The target was acyl carrier protein: MSLQEAESKISTKDQTSKSLQQESTVFNRVKGIVVQQLGVDSQQVTLQANFSEDLGADSLDTVELVMAIEEEFGIEIPDENAEKIVRLSDAVEFIKKAIKSN

The starting binder was a nanobody (VHH): QVQLQESGGGLVQPGGSLRLSCAASGFTFSDYAMSWVRQAPGEGREWVSSINKRGSRAYYADSVKGRFTIARDNVKNTLYLLMDSLKSDDTAVYYCARLGGGRHGGLDSWGQGTQVTVSS

The site was largely helical, with a hydrophobic patch of target residues L60, V63 and M67 set among acidic ones, including D61, E64, E70, E71, E76 and D79. Target Q36, Q37 and L38 lay by the binder's CDR3 loop. At the start, binder A33, W47, Y59 and L99 covered the patch, while K53 and R57 formed salt bridges with target E71 and E70, respectively.

All structures and binding effects described here were predicted by a model, not measured in a laboratory. Numbering runs sequentially along each chain and follows no antibody scheme. Each mutant was made from, and compared with, the best binder so far, called the incumbent.

## Mutant 1: R57H, Y59V, R103A

With R57H and Y59V in CDR2 and R103A in CDR3, computed binding went down. R57 had paired with target E70 and hydrogen-bonded to the I77 backbone, Y59 had lain against target V63 and M67 while bonding to E70, and R103 had shared a backbone hydrogen bond with target Q37. The mutant could not be placed reliably, but replacing both partners of E70 was a plausible cost.

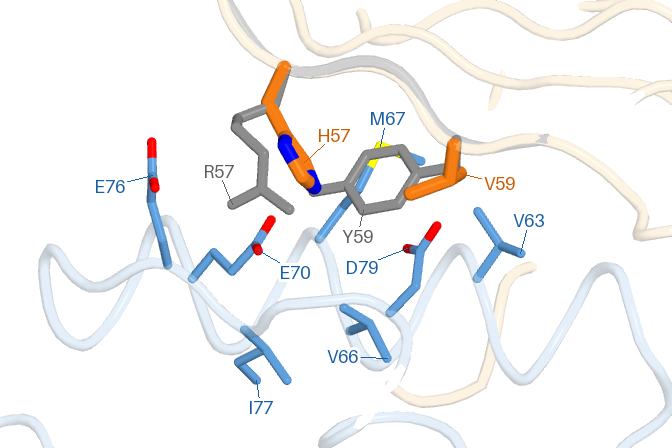
R57H and Y59V overlaid on the earlier pose near target V63, M67 and E70, with old side chains gray, new ones orange and target residues blue. These views use one predicted model apiece and draw its polar contacts as dashes; a bond that most other predictions lack is treated as absent in the text.

## Mutant 2: R57F, Y59H, L99H

Combining R57F, Y59H and L99H sent computed binding up. F57 traded arginine's polar contacts for packing across target E70, E76, I77 and P78. H59 preserved tyrosine's contacts and added a hydrogen bond to target D79, while H99 kept target E64 but let go of L60. Elsewhere, binder S50 met target M67, and binder Y60 and K65 engaged D79.

The wider contact around the target's E76 to D79 stretch may explain the gain, though no single mutation could be credited. All three were carried forward in the new incumbent.

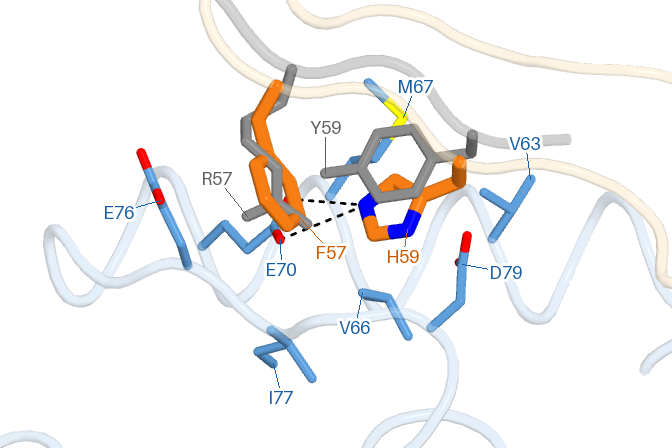
Y59H and R57F with target M67, E70, E76, I77 and D79.

## Mutant 3: H99I

H99I in CDR3 left computed binding about where it was. Histidine had rested on target E64, whereas isoleucine leaned on the hydrophobic M67. One modest contact apparently substituted for another, and the incumbent kept H99.

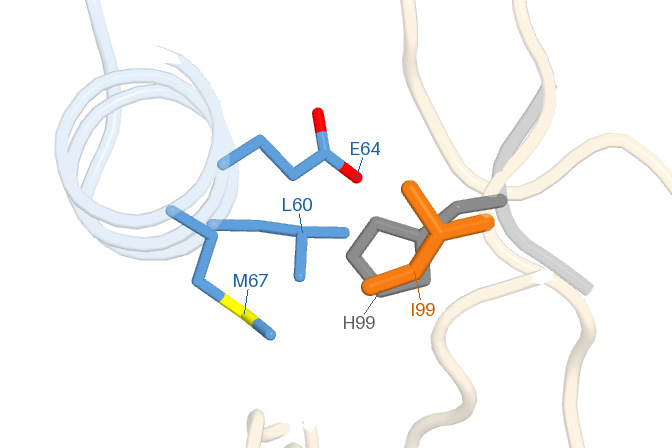
H99I beside target L60, E64 and M67.

## Mutant 4: F57K, H104S

The pair F57K and H104S was expected to hurt badly. F57 had covered target E70 and E76 through P78, while binder H104 had only grazed target Q36, Q37 and L38. No dependable binding arrangement emerged. Lysine might seem suited to nearby glutamates, but it lacks the ring's flat packing surface. That loss was the likelier cause, although the mutations were not separated.

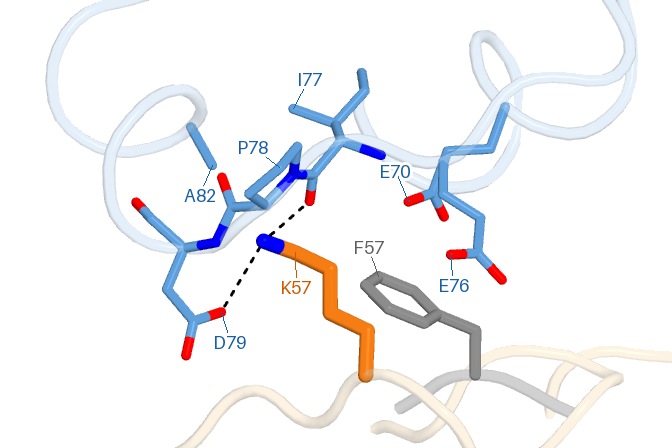
F57K among target E70, E76, I77 and P78.

## Mutant 5: H104Q

H104Q made no appreciable difference to computed binding. Histidine's faint contact with target Q36 through L38 gave way to a glutamine with no consistent partner, suggesting that this side chain contributed little. H104 stayed.

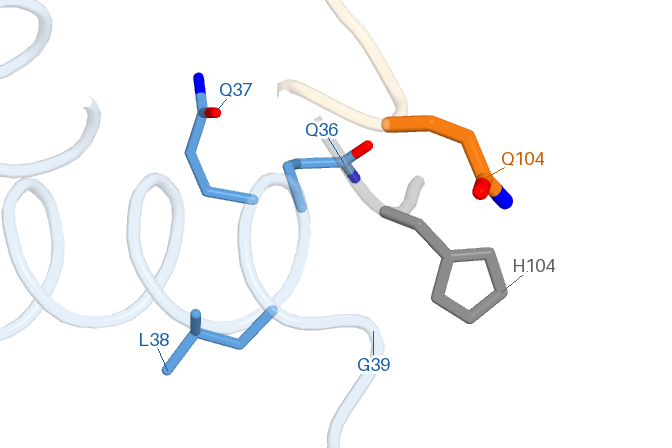
H104Q near target Q36, Q37 and L38.

## Mutant 6: S50V

Computed binding fell sharply with S50V in CDR2. The small serine had sat against target M67, and the valine mutant had no trustworthy placement. A hydrophobic neighbor does not guarantee room for a hydrophobic replacement, and valine's branched side chain may have crowded this spot.

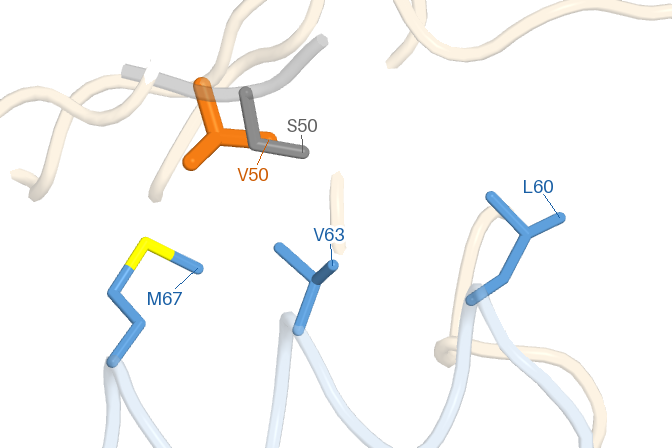
S50V with target L60, V63 and M67.

## Mutant 7: A33F

A33F in CDR1 was expected to help. Alanine had scarcely reached target M67, but phenylalanine packed against both M67 and A68, and binder K53 settled against target E71. The ring probably filled space left open over a nonpolar part of the helix. Here the gain belonged to one mutation, and F33 joined the incumbent.

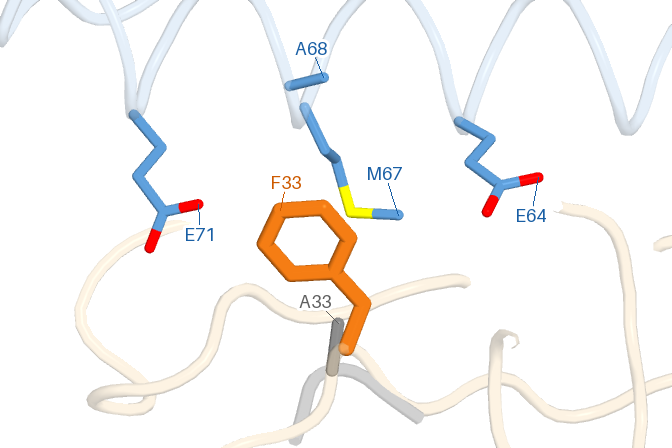
A33F beside target E64, M67, A68 and E71.

## Mutant 8: S56V

S56V in CDR2 lowered computed binding. Serine had just brushed target E76, and valine found no lasting contact. Next door, binder F57 picked up target I75 but lost I77 and P78, so the cost may have come indirectly, from disturbing that ring.

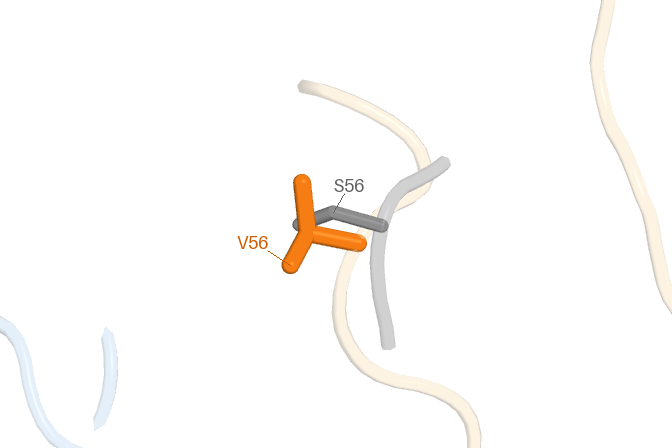
S56V, with no target residue close enough to be drawn.

## Mutant 9: H59R

After H59R, computed binding went down steeply. Histidine had packed against target M67 and D79 and hydrogen-bonded to both E70 and D79. The mutant's position on the target was too uncertain to assign contacts. Arginine offered a complementary charge, but was probably too long to reproduce the compact ring's link between the two acids.

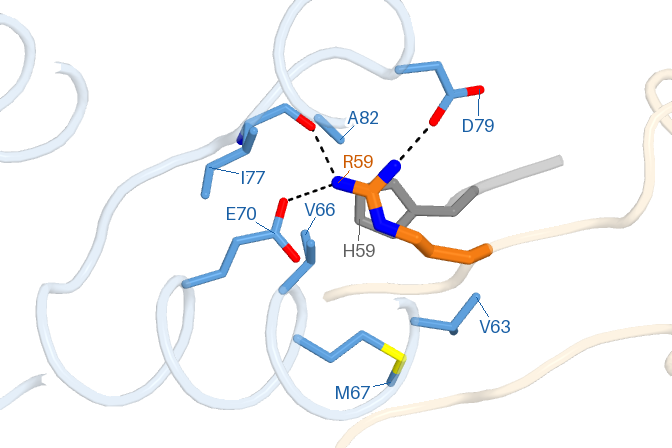
H59R among target M67, E70 and D79.

## Mutant 10: L107F

The CDR3 mutation L107F was expected to hurt. Leucine and phenylalanine both rested on target L60, so the contacts did not explain the decline. The incumbent retained leucine.

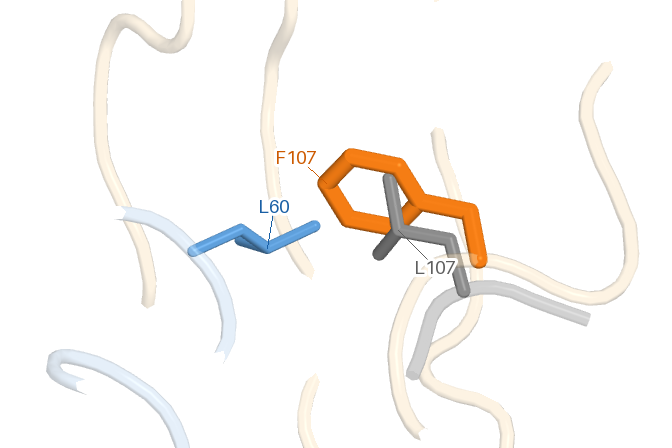
L107F next to target L60.

## Mutant 11: F33I, R103S

Together, F33I and R103S brought a large drop in computed binding. Isoleucine held target M67 but lost A68, while serine, like the arginine before it, only skimmed target Q36 and Q37. New packing of binder H59 on target E70 and a hydrogen bond from binder H99 to target E64 did not compensate. The shorter reach at position 33 looked the more likely cause, though this pair could not establish it.

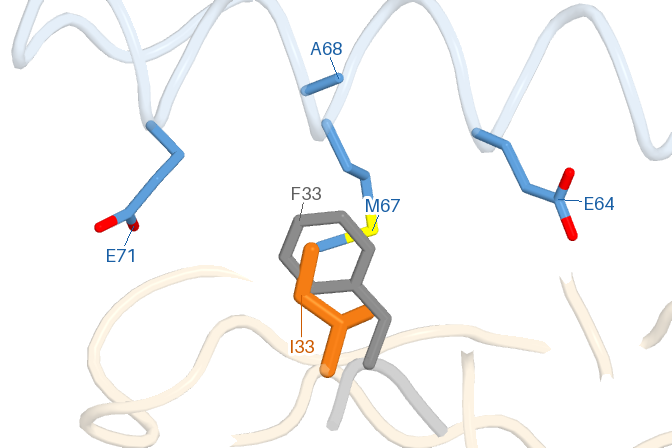
F33I with target E64, M67, A68 and E71.

## Mutant 12: H99N, G102E

H99N with G102E took computed binding far down. Asparagine replaced packing on target E64 with a hydrogen bond, and glutamate lay loosely by target Q36 and Q37, much as glycine had by Q36. These small changes hardly accounted for the result. Adding negative charge against an acidic protein was one possible reason.

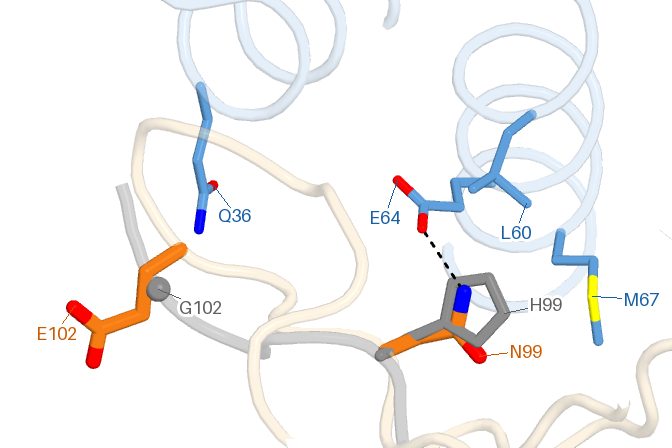
H99N and G102E with target Q36, L60, E64 and M67.

## Mutant 13: S50I, I51F

The adjacent mutations S50I and I51F were expected to hurt severely. S50 had packed against target M67, which I51 had only just reached, and the model could not settle on a complex for the mutant. The outcome echoed S50V and fitted a shortage of room at position 50, although F51 might also have disturbed CDR2.

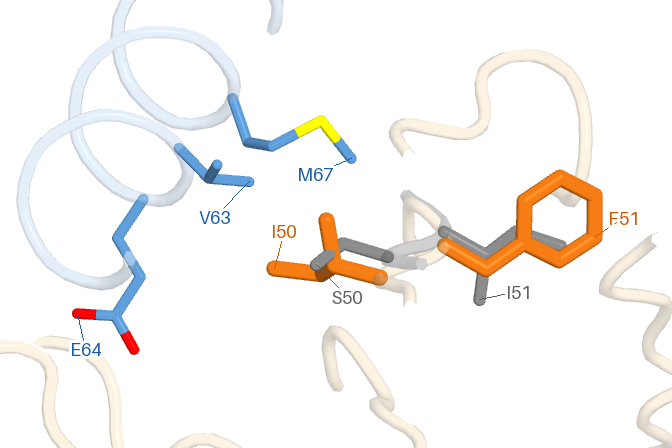
S50I and I51F near target V63, E64 and M67.

## Mutant 14: F33M

F33M alone drove computed binding down by a wide margin. Like isoleucine, methionine kept target M67 and lost A68, and binder H99 again gained a hydrogen bond to target E64. Hydrophobic character therefore seemed insufficient here. A flat, rigid ring spanning M67 and A68 appeared to matter.

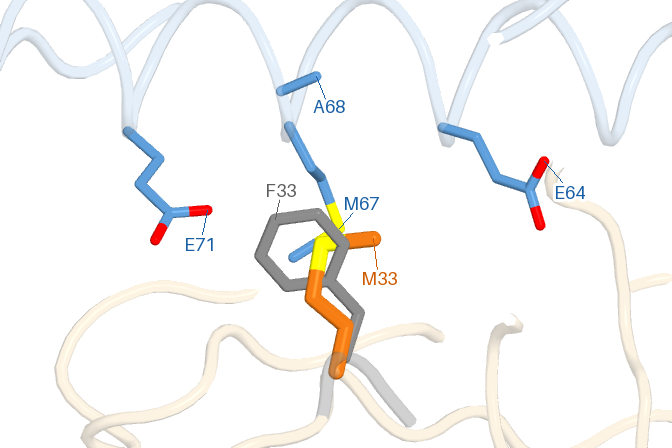
F33M beside target E64, M67, A68 and E71.

## Mutant 15: G102R, G105R

Computed binding went up with G102R and G105R in CDR3. Both glycines had made only glancing contact. R102 now lay against target Q36, while R105 packed against target L38 and D61, formed a salt bridge with D61 and hydrogen-bonded to the backbone of target G56.

Long, positive side chains plausibly suited this acidic, previously little-used edge of the site. R105 had the richer contacts, but neither arginine was added alone. Both entered the incumbent.

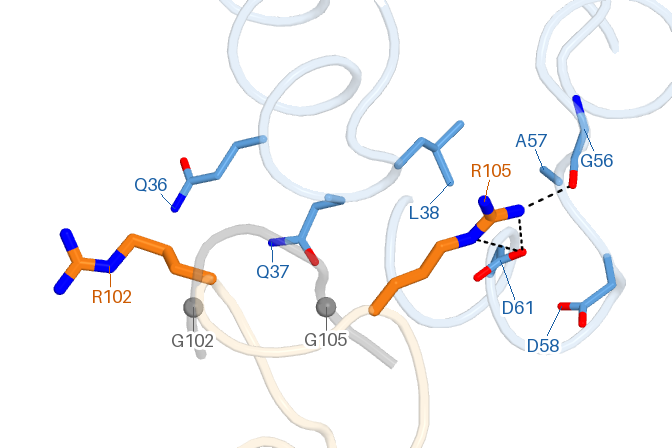
G105R and G102R with target Q36, L38, G56 and D61.

## Mutant 16: F57R, H99I, R105G

The combination of F57R, H99I and R105G cut computed binding heavily. R57 formed salt bridges with target E70 and E76 but gave up packing on I77 and P78. I99 kept target E64 without the L60 contact that H99 had by then acquired, and G105 lost all of arginine's contacts.

Binder H59 and Y60 also released target D79. New contacts from binder W47 to target L60 and from the binder's G101 backbone to target E64 were not enough. Losses in both CDR2 and CDR3 probably outweighed the added salt bridges.

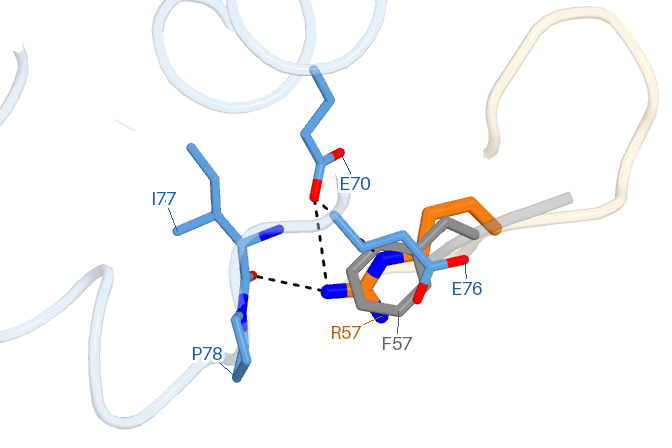
F57R among target E70, E76, I77 and P78.

## Mutant 17: F57V

On its own, F57V was expected to hurt. Valine touched only target E76, where phenylalanine had also covered E70, I77 and P78, and binder K65 lost a salt bridge to target D79. This isolated change supported the idea that position 57 needed a broad surface.

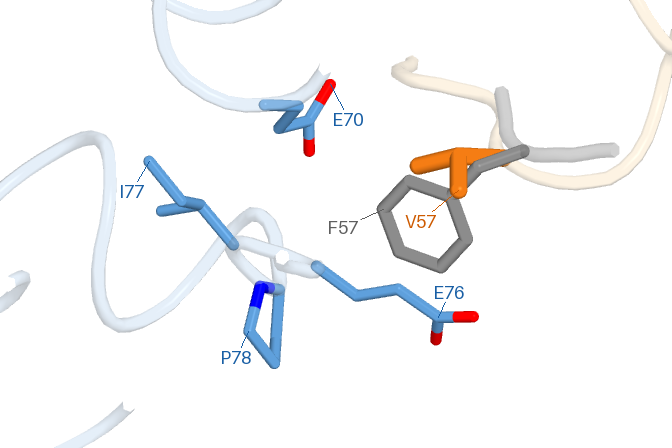
F57V with target E70, E76, I77 and P78.

## Mutant 18: G106S

Computed binding declined with G106S. Glycine's backbone had hydrogen-bonded to target E64, whereas serine merely grazed L60, D61 and E64. Binder H99 also slipped off target L60, and binder R102 off target Q36. Glycine permits backbone shapes that other residues resist, so serine may have rearranged CDR3.

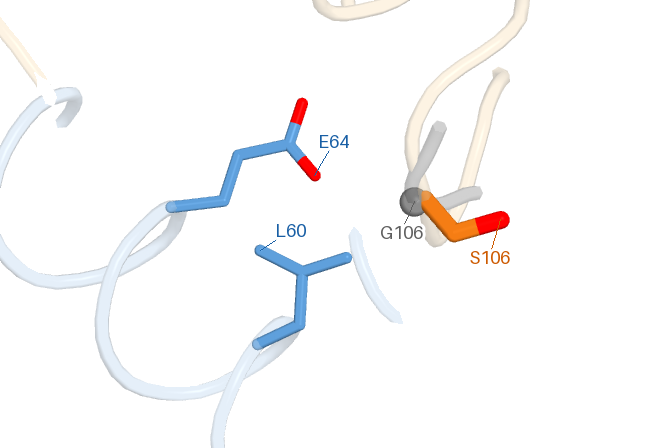
G106S near target L60 and E64.

## Mutant 19: F33W

F33W sent computed binding down sharply. The binder shifted, with tryptophan lying across target V63, V66, M67 and E70 and leaving A68. Binder W47 gained target S59 and L60, and binder R54 paired with target E76, but binder S50, K53 and F57 lost their packing on target M67, E71 and E70, respectively. The larger ring seemed to win its own contacts by displacing the surrounding interface.

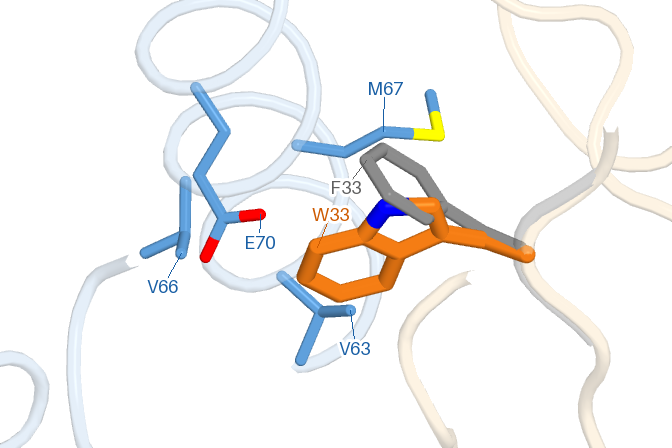
F33W with target V63, V66, M67 and E70, the old binder overlaid on the new pose.

## The resulting design

The best design overall was mutant 15: QVQLQESGGGLVQPGGSLRLSCAASGFTFSDYFMSWVRQAPGEGREWVSSINKRGSFAHYADSVKGRFTIARDNVKNTLYLLMDSLKSDDTAVYYCARHGGRRHRGLDSWGQGTQVTVSS

It carried A33F, R57F, Y59H, L99H, G102R and G105R. Its computed binding was far above that of the starting nanobody, and its interface was predicted with moderate confidence.

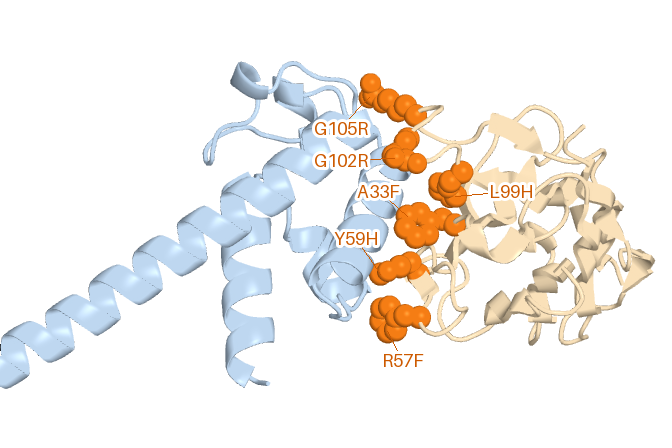
The whole final complex, with the target pale blue, the binder pale orange and side chains that differ from the start as orange spheres.

## What this target wants

The predictions favored aromatic rings of the right size: binder F33 over target M67 and A68, and binder F57 across target E70 and E76 through P78. They also favored a compact hydrogen-bonding histidine at binder position 59, linking target E70 and D79. In CDR3, arginines at 102 and 105 were favored as a pair, reaching target Q36, L38 and D61. Small residues at binder positions 50 and 106, serine at 56 and leucine at 107 were best retained, while 99 tolerated isoleucine and 104 glutamine.

The predictions argued against branched side chains at binder position 50, a nonaromatic residue or tryptophan at 33, and, less certainly, negative charge at 102. Despite the target's acidity, they also disfavored mutants that exchanged the rings at 57 or 59 for lysine or arginine. Positive charge was expected to help where it added contacts without sacrificing existing packing.